# Reshaping a minibinder for holo-[acyl-carrier-protein] synthase

Bacterial holo-[acyl-carrier-protein] synthase is the enzyme that equips acyl carrier protein with the phosphopantetheine arm used in fatty acid synthesis. The site considered here is mostly beta strand, near the two ends of the target's sequence, and mixes hydrophobic side chains with serines and threonines.

The target sequence: MEITGLGSAIVECPRIGKMIQQYGEIFLIRVYREKELVFCQRRTRALEFFSSFWAAKEAVLNCLGFSGPGVSRTQVEIIMDRQGRPLVQLHGSAKLAAKKLGIADFMISLASCRTHATATVISLPGKAVSSRNRD

The binder has 64 residues and lays two helices across those strands.

The starting design: SDEEIFEAATQKVLKKLRKMLEKKMDKLVAGAPEEEKKEFSDLGDETLEKLKKLLYKYFRKQLR

Here is the predicted structure of the unmutated complex.
């Protein structure tokens, strides 16, 4: 059994919508990276994608045990592949925290409806089997 | 028998994730109508179902 952690999060989509309405670009640039903004803004159900990405970032940060001021949600990037499957990429302090915990990758699932978005995350260790290939 | 091992490992992880989601949902839905509680439950089931196939593949690759 080789997983290193679990994370989950649920958010109300109207709550995210209210934050966007009230704070606009200030909220958006504090939470989302440019590629994420482009992706979400182009969706028919943009609010559901903004909300699911927000939940995804929270779930990943929970998985890292991260609650300090040195980590922001922009340090967790959600990337949708060509098949529409979500992937996680870490930056900055979040990337360093994951490395310290022995986390090499994440497995993530998103789901949403009109009112809520949820994310579920499994963190995965690095392959420890092949030190011979590094030398 | 390998299929049974992969399935058991997958279900063990999914059970833990379900408990985590239910705990967070209980906080959000306290006092909510039954239709909203069912909607939350269905949403949780959807995200776990998507992970099931990925997790199964991952465990299978671990044993190669």
């Amino acid at each position: 059994m080789e997983i290193t952690g679990l994370g989950s999060a649920i958010v109300e989509c109207p709550r995210i919508g209210k934050m966007i309405q009230q704070y606009g670009e200030i909220f958006l640039i504090r939470v989302y990276r440019e590629k994420e903004l482009v992706f979400c803004q182009r969706r028919t159900r943009a609010l559901e994608f903004f909300s699911s990405f927000w939940a995804a970032k929270e779930a990943v940060l929970n998985c890292l045990g991260f609650s300090g001021p040195g980590v922001s949600r922009t340090q967790v990037e959600i990337i949708m592949d060509r098949q529409g499957r979500p992937l996680v990429q870490l930056h900055g302090s979040a990337k360093l925290a994951a490395k310290k915990l022995g986390i090499a990758d994440f497995m993530i699932s998103l789901a949403s409806c009109r009112t809520h978005a949820t994310a579920t995350v499994i963190s995965l260790p690095g392959k420890a089997v092949s030190s011979r290939n590094r030398d | 028998s390998d299929e049974e091992i992969f399935e058991a490992a997958t279900q063990k992880v999914l059970k833990k994730l379900r408990k985590m989601l239910e705990k967070k949902m209980d906080k959000l839905v306290a006092g909510a109508p039954e239709e909203e509680k069912k909607e939350f439950s269905d949403l949780g089931d959807e995200t776990l179902e998507k992970l099931k196939k990925l997790l199964y593949k991952y465990f299978r690759k671990q044993l190669r």

Every structure here is a prediction, and every statement about binding is inferred from those predictions, with nothing measured. Each round edits the best design so far, and a replacement is carried forward only if the variant scores above that design.

## Round 1: L54F

L54F, in the binder's second helix, scores about level with the starting design, so leucine stays. Leu54 only grazes the target's Met107 and Ile108, while the longer phenylalanine reaches the target's Arg85. Aromatic rings can lie comfortably against arginine, but the change of partner brings no evident benefit.

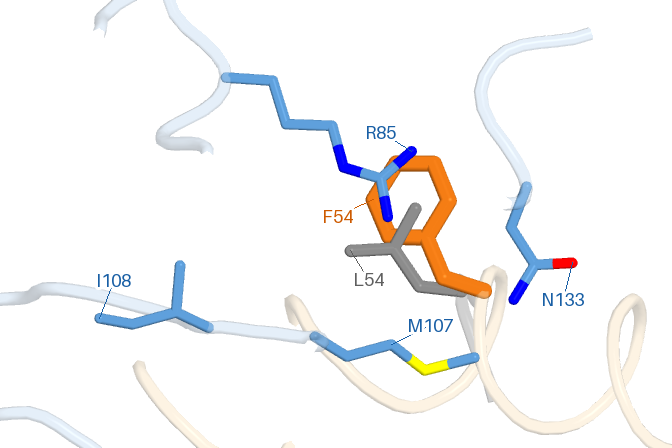
L54F near the target's Arg85, Met107 and Ile108, with the old side chain in gray, the new one in orange and target residues in blue. These views use one predicted model apiece and draw its polar contacts as dashes; the description keeps to bonds found in a majority of the models.

## Round 2: L21S

With L21S in the first helix, the variant scores far below the starting design and is dropped. Leu21 rests against the target's Ser8 and Ile10, and with serine there the binder can no longer be placed reliably. A small polar side chain probably leaves a gap where leucine supplied hydrophobic packing.

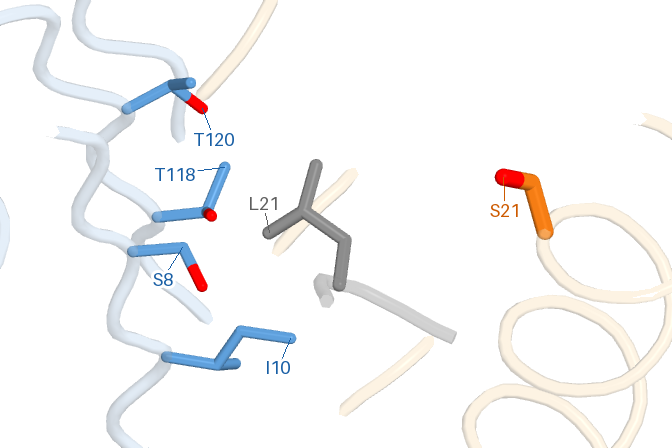
L21S, with the variant laid onto the earlier design's pose, beside the target's Ser8, Ile10, Thr118 and Thr120.

## Round 3: M20W and L55F

M20W and L55F, one in each helix, together score far below the starting design, and neither is kept. The binder's Met20 lies over the target's Leu6 and Gly7, and its Leu55 meets the target's Met107 and Ile122. The variant has no dependable predicted arrangement on the target. Bulky, rigid rings may hold the helices away from the strands, though the loss cannot be assigned to either replacement alone.

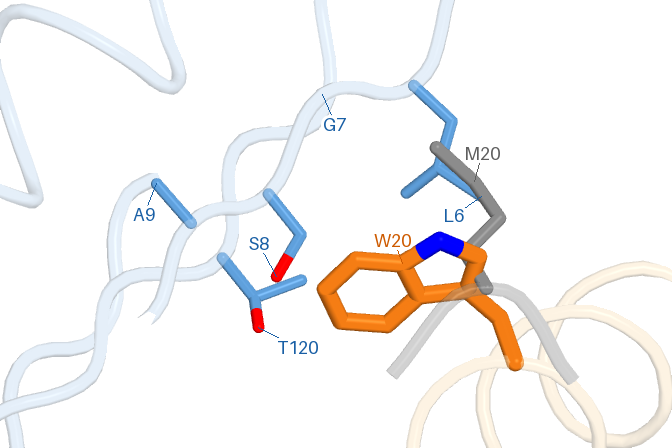
M20W beside the target's Leu6, Gly7, Ser8 and Ala9.

## Round 4: L51A

L51A, in the second helix, scores above the starting design and becomes the best design so far. Leu51 touches a broad target patch made of Met107, Ile108, Ser109, Thr120 and Ile122. Alanine gives up that packing and forms a backbone hydrogen bond to the target's Ser109. Elsewhere, the binder's Ala9, Val13 and Glu39 lose touch with the target's Met1, Ile122 and Cys113, respectively.

A well-connected residue is therefore not always the best fit. Leucine may crowd this spot, whereas alanine, small and well suited to helices, could let the backbone settle closer.

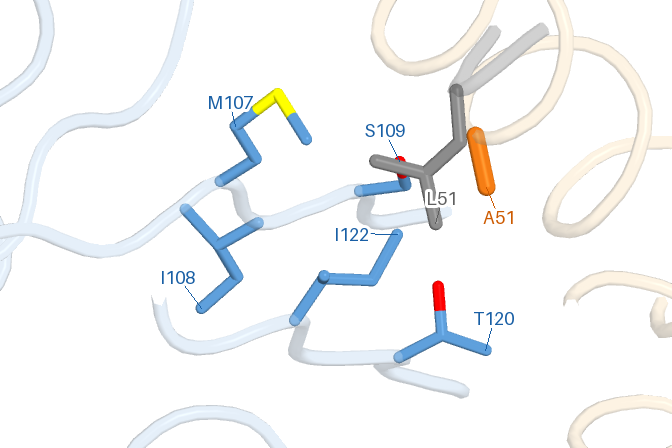
L51A among the target's Met107, Ile108, Ser109, Thr120 and Ile122.

## Round 5: A51N

At the same position, A51N scores far below the best design so far, so alanine remains. Where Ala51 has its backbone bond to the target's Ser109, the asparagine variant's placement is too uncertain to read contacts from. Size alone is an unlikely cause, since the design with leucine still docks. More plausibly, a polar amide is costly to bury here.

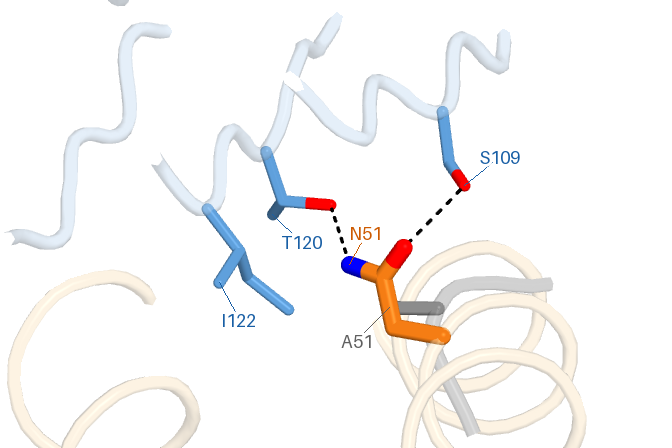
A51N facing the target's Ser109, Thr120 and Ile122.

## Round 6: V29L

V29L, in the first helix, roughly ties with the best design so far and is not adopted in this round. Neither valine nor leucine keeps a consistent contact with the target. The binder's Ala9 and Leu63 pick up the target's Met1 while its Met25 leaves the target's Ile10, with no clear net effect.

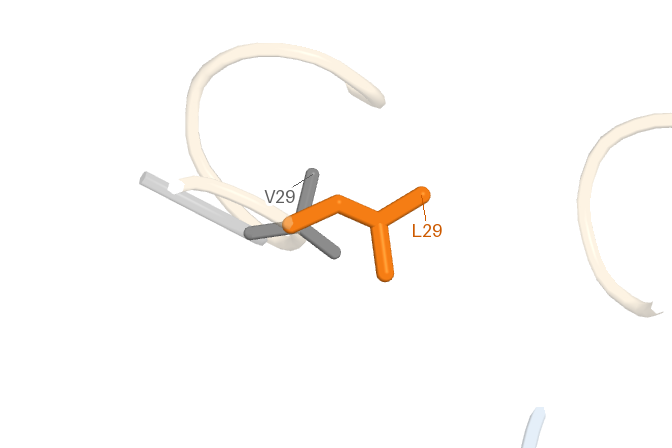
V29L, with no target residue near enough to draw.

## Round 7: G44I

The second-helix replacement G44I scores above the best design so far and is carried forward alongside L51A. Neither residue holds a steady contact with the target, so contacts do not explain the gain. One possibility is that removing a flexible glycine steadies the helix.

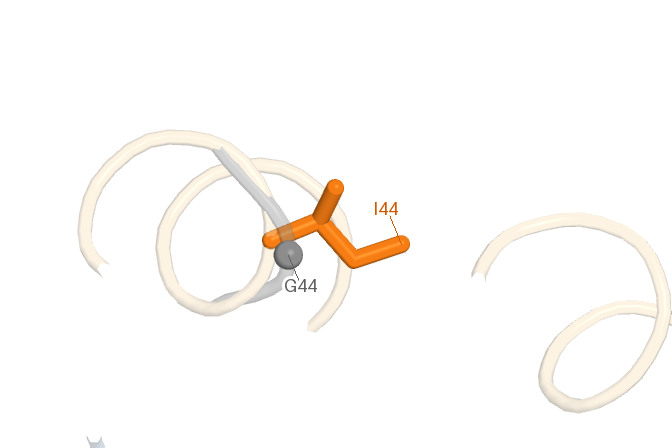
G44I, with no target residue close enough to appear.

## Round 8: V13L and K50L

Combining V13L in the first helix with K50L in the second gives a variant that scores far below the best design so far, and both are discarded. Going into this round, the binder's Val13 touches the target's Ile3 and Ile122, but leucine meets the target's Leu6 instead. The binder's Lys50 donates a hydrogen bond to the backbone of the target's Leu110. A leucine side chain cannot, and it only brushes the target from Ser109 to Ala111. The shifted packing, the missing bond or both could be responsible.

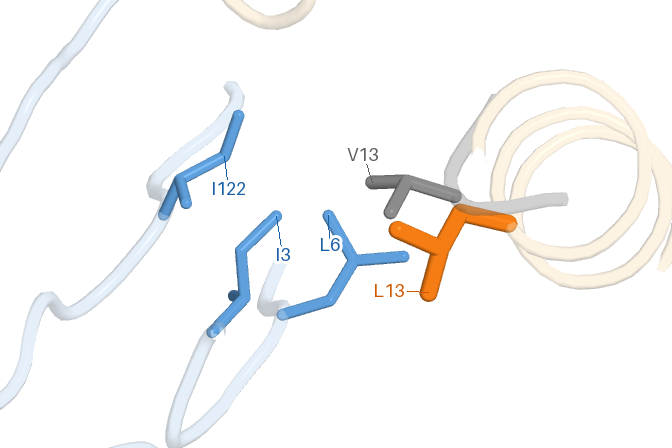
V13L with the target's Ile3, Leu6 and Ile122.

## Round 9: F40V

F40V, in the second helix, scores above the best design so far and joins the retained replacements. Phenylalanine and valine both lean on the target's His116. With valine present, the binder's Leu43 also reaches the target's Cys113, and its Ile44 reaches the target's Ile10. Removing the ring may let this stretch of helix fit more snugly. The gain comes despite the binder's Glu36 now sitting near the target's Glu12, which is also negatively charged.

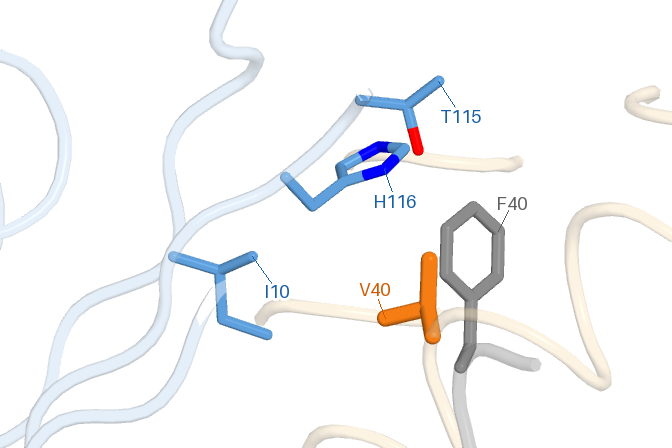
F40V next to the target's Ile10, Thr115 and His116.

## Round 10: R64Q

Changing the binder's last residue with R64Q leaves the score essentially unchanged, and arginine stays. Neither side chain engages the target consistently, which fits an exposed chain end. The binder's neighboring Leu63 loses its contact with the target's Met1 at no apparent cost.

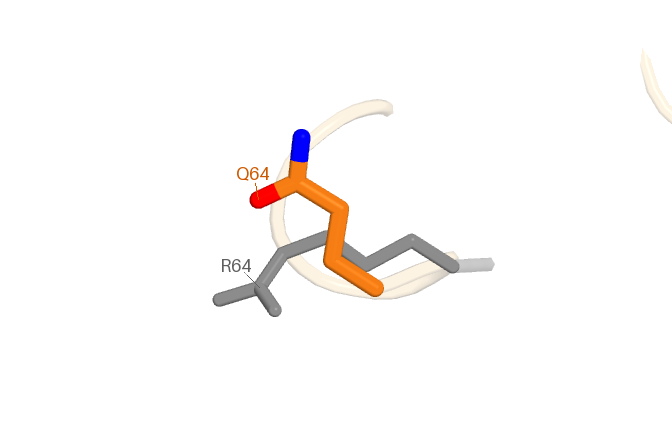
R64Q, with no target residue within drawing range.

## Round 11: K24Q

K24Q, in the first helix, scores on a par with the best design so far and is set aside. Lys24 lies along the target's Ser8, Ala9 and Ile10. Glutamine still packs against the latter two, and it hydrogen bonds to the target's Ser8 side chain and the backbone of Ser8 and Ile10. The binder's Phe6 also gains the target's Met1. The new bonds may only repay the cost of taking those polar groups out of water.

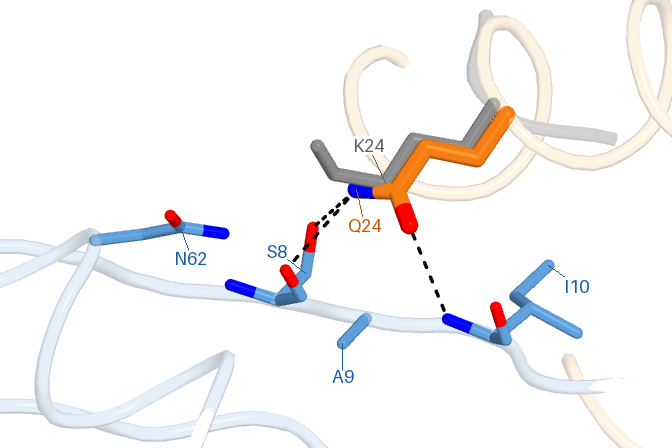
K24Q alongside the target's Ser8, Ala9, Ile10 and Asn62.

## Round 12: T47V

T47V, in the second helix, scores neither clearly above nor below the best design so far, so threonine is retained. Thr47 hydrogen bonds to the target's Thr118 and sits against its Ser109, Ala119 and Thr120. Valine loses the bond but packs against all of these, plus the target's Leu110 and Ala111. The two side chains have nearly the same branched shape, suggesting that fit matters more here than the hydroxyl.

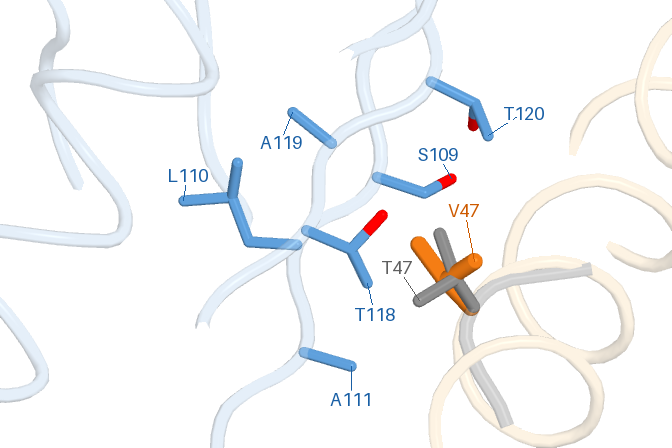
T47V over the target's Ser109 to Ala111 and Thr118 to Thr120.

## Round 13: M20Q

The first-helix replacement M20Q scores about the same as the best design so far and is not kept. Met20 stretches across the target's Leu6, Gly7 and Ser8, and glutamine trades that packing for a hydrogen bond to the same serine. Both side chains are slender and flexible, and their different interactions seem to be of similar value.

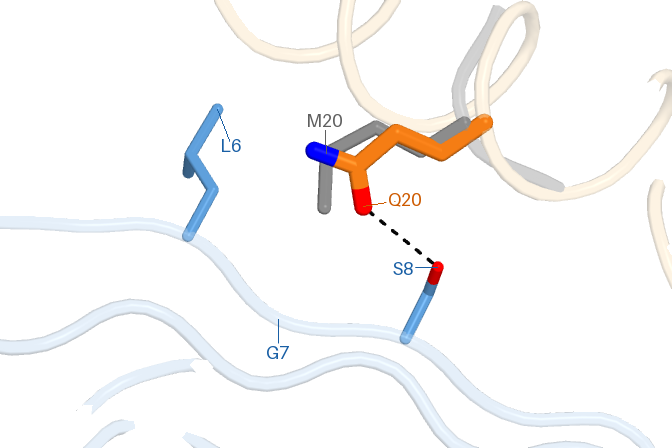
M20Q by the target's Leu6, Gly7 and Ser8.

## Round 14: L55M

With L55M in the second helix, the score stays close to that of the best design so far, which keeps its leucine. Both side chains cover the target's Met107 and Ile122, as expected of similarly sized hydrophobic residues. The binder's Val13 gains the target's Ile122, while its Tyr58 loses a hydrogen bond to the target's Glu2 backbone and its Leu63 leaves the target's Met1.

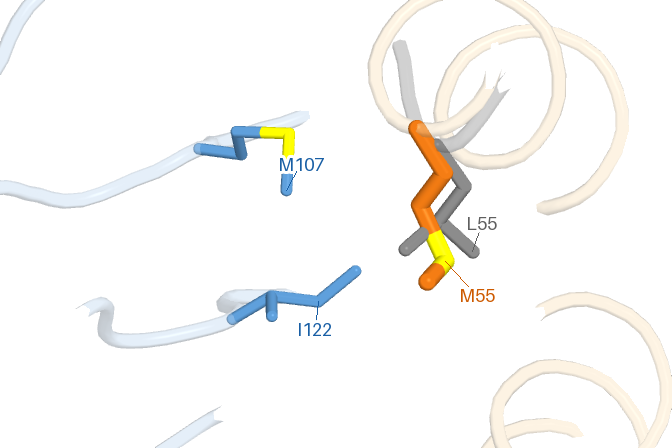
L55M against the target's Met107 and Ile122.

## Round 15: L54K

L54K scores roughly even with the best design so far and is left behind. In that design, the binder's Leu54 rests on the target's Met107, whereas lysine hydrogen bonds to the backbone of the target's Ile108. Since phenylalanine also makes little difference, this position appears to tolerate quite different chemistries.

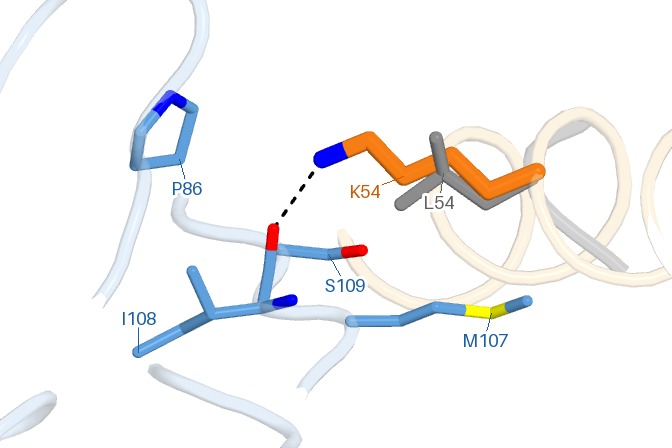
L54K near the target's Pro86, Met107, Ile108 and Ser109.

## Round 16: F6V and V29L

F6V and V29L, both in the first helix, together score above the best design so far, and both are kept. Binder position 6 has no lasting target contact with either side chain. At position 29, valine has none either, and leucine just skims the target's His116. The binder's Gln62 gains a hydrogen bond to the target's Glu2 backbone, while its Ile44 loses the target's Ile10.

These contacts explain little. V29L alone makes no clear difference in round 6, but that is on a different background and F6V is never tried alone, so the credit belongs to the pair.

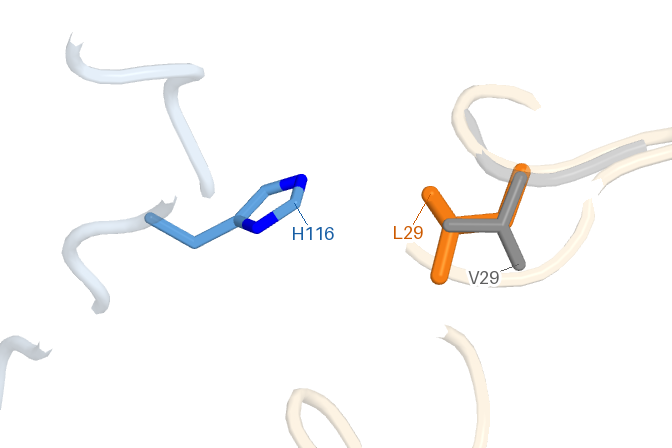
V29L beside the target's His116.

## The resulting design

The overall best design comes from round 16. It carries F6V, V29L, F40V, G44I and L51A, scores far above the starting design, and has a confidently predicted interface.

Its sequence: SDEEIVEAATQKVLKKLRKMLEKKMDKLLAGAPEEEKKEVSDLIDETLEKAKKLLYKYFRKQLR

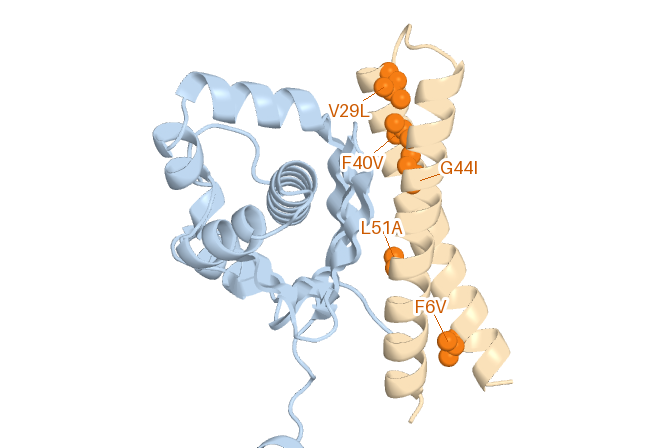
The whole final complex, with the target in pale blue, the binder in pale orange and the side chains that differ from the start as orange spheres.

## What this target wants from a binder

The predictions favor two helices that meet the strands with mostly nonpolar side chains of modest size. On the binder's first helix, Val13, Leu17, Met20, Leu21, Lys24 and Leu28 follow the target from Ile3 to Glu12. On the second, Leu43, Thr47 and Leu55 cover the strands carrying the target's Ser109 and Thr120, while the binder's Lys50, Tyr58 and Gln62 hydrogen bond to the target's backbone.

Within the binder, the predictions prefer alanine at 51, valine over phenylalanine at 40, isoleucine over glycine at 44, and Val6 together with Leu29. They accept glutamine at 20, 24 or 64, valine at 47, methionine at 55 and varied side chains at 54, so an extra hydrogen bond is no guarantee of better predicted binding.

They disfavor serine at 21 and asparagine at 51, both polar residues at positions that face the strands. They also disfavor Trp20 with Phe55 and Leu13 with Leu50, though these are judged only as pairs.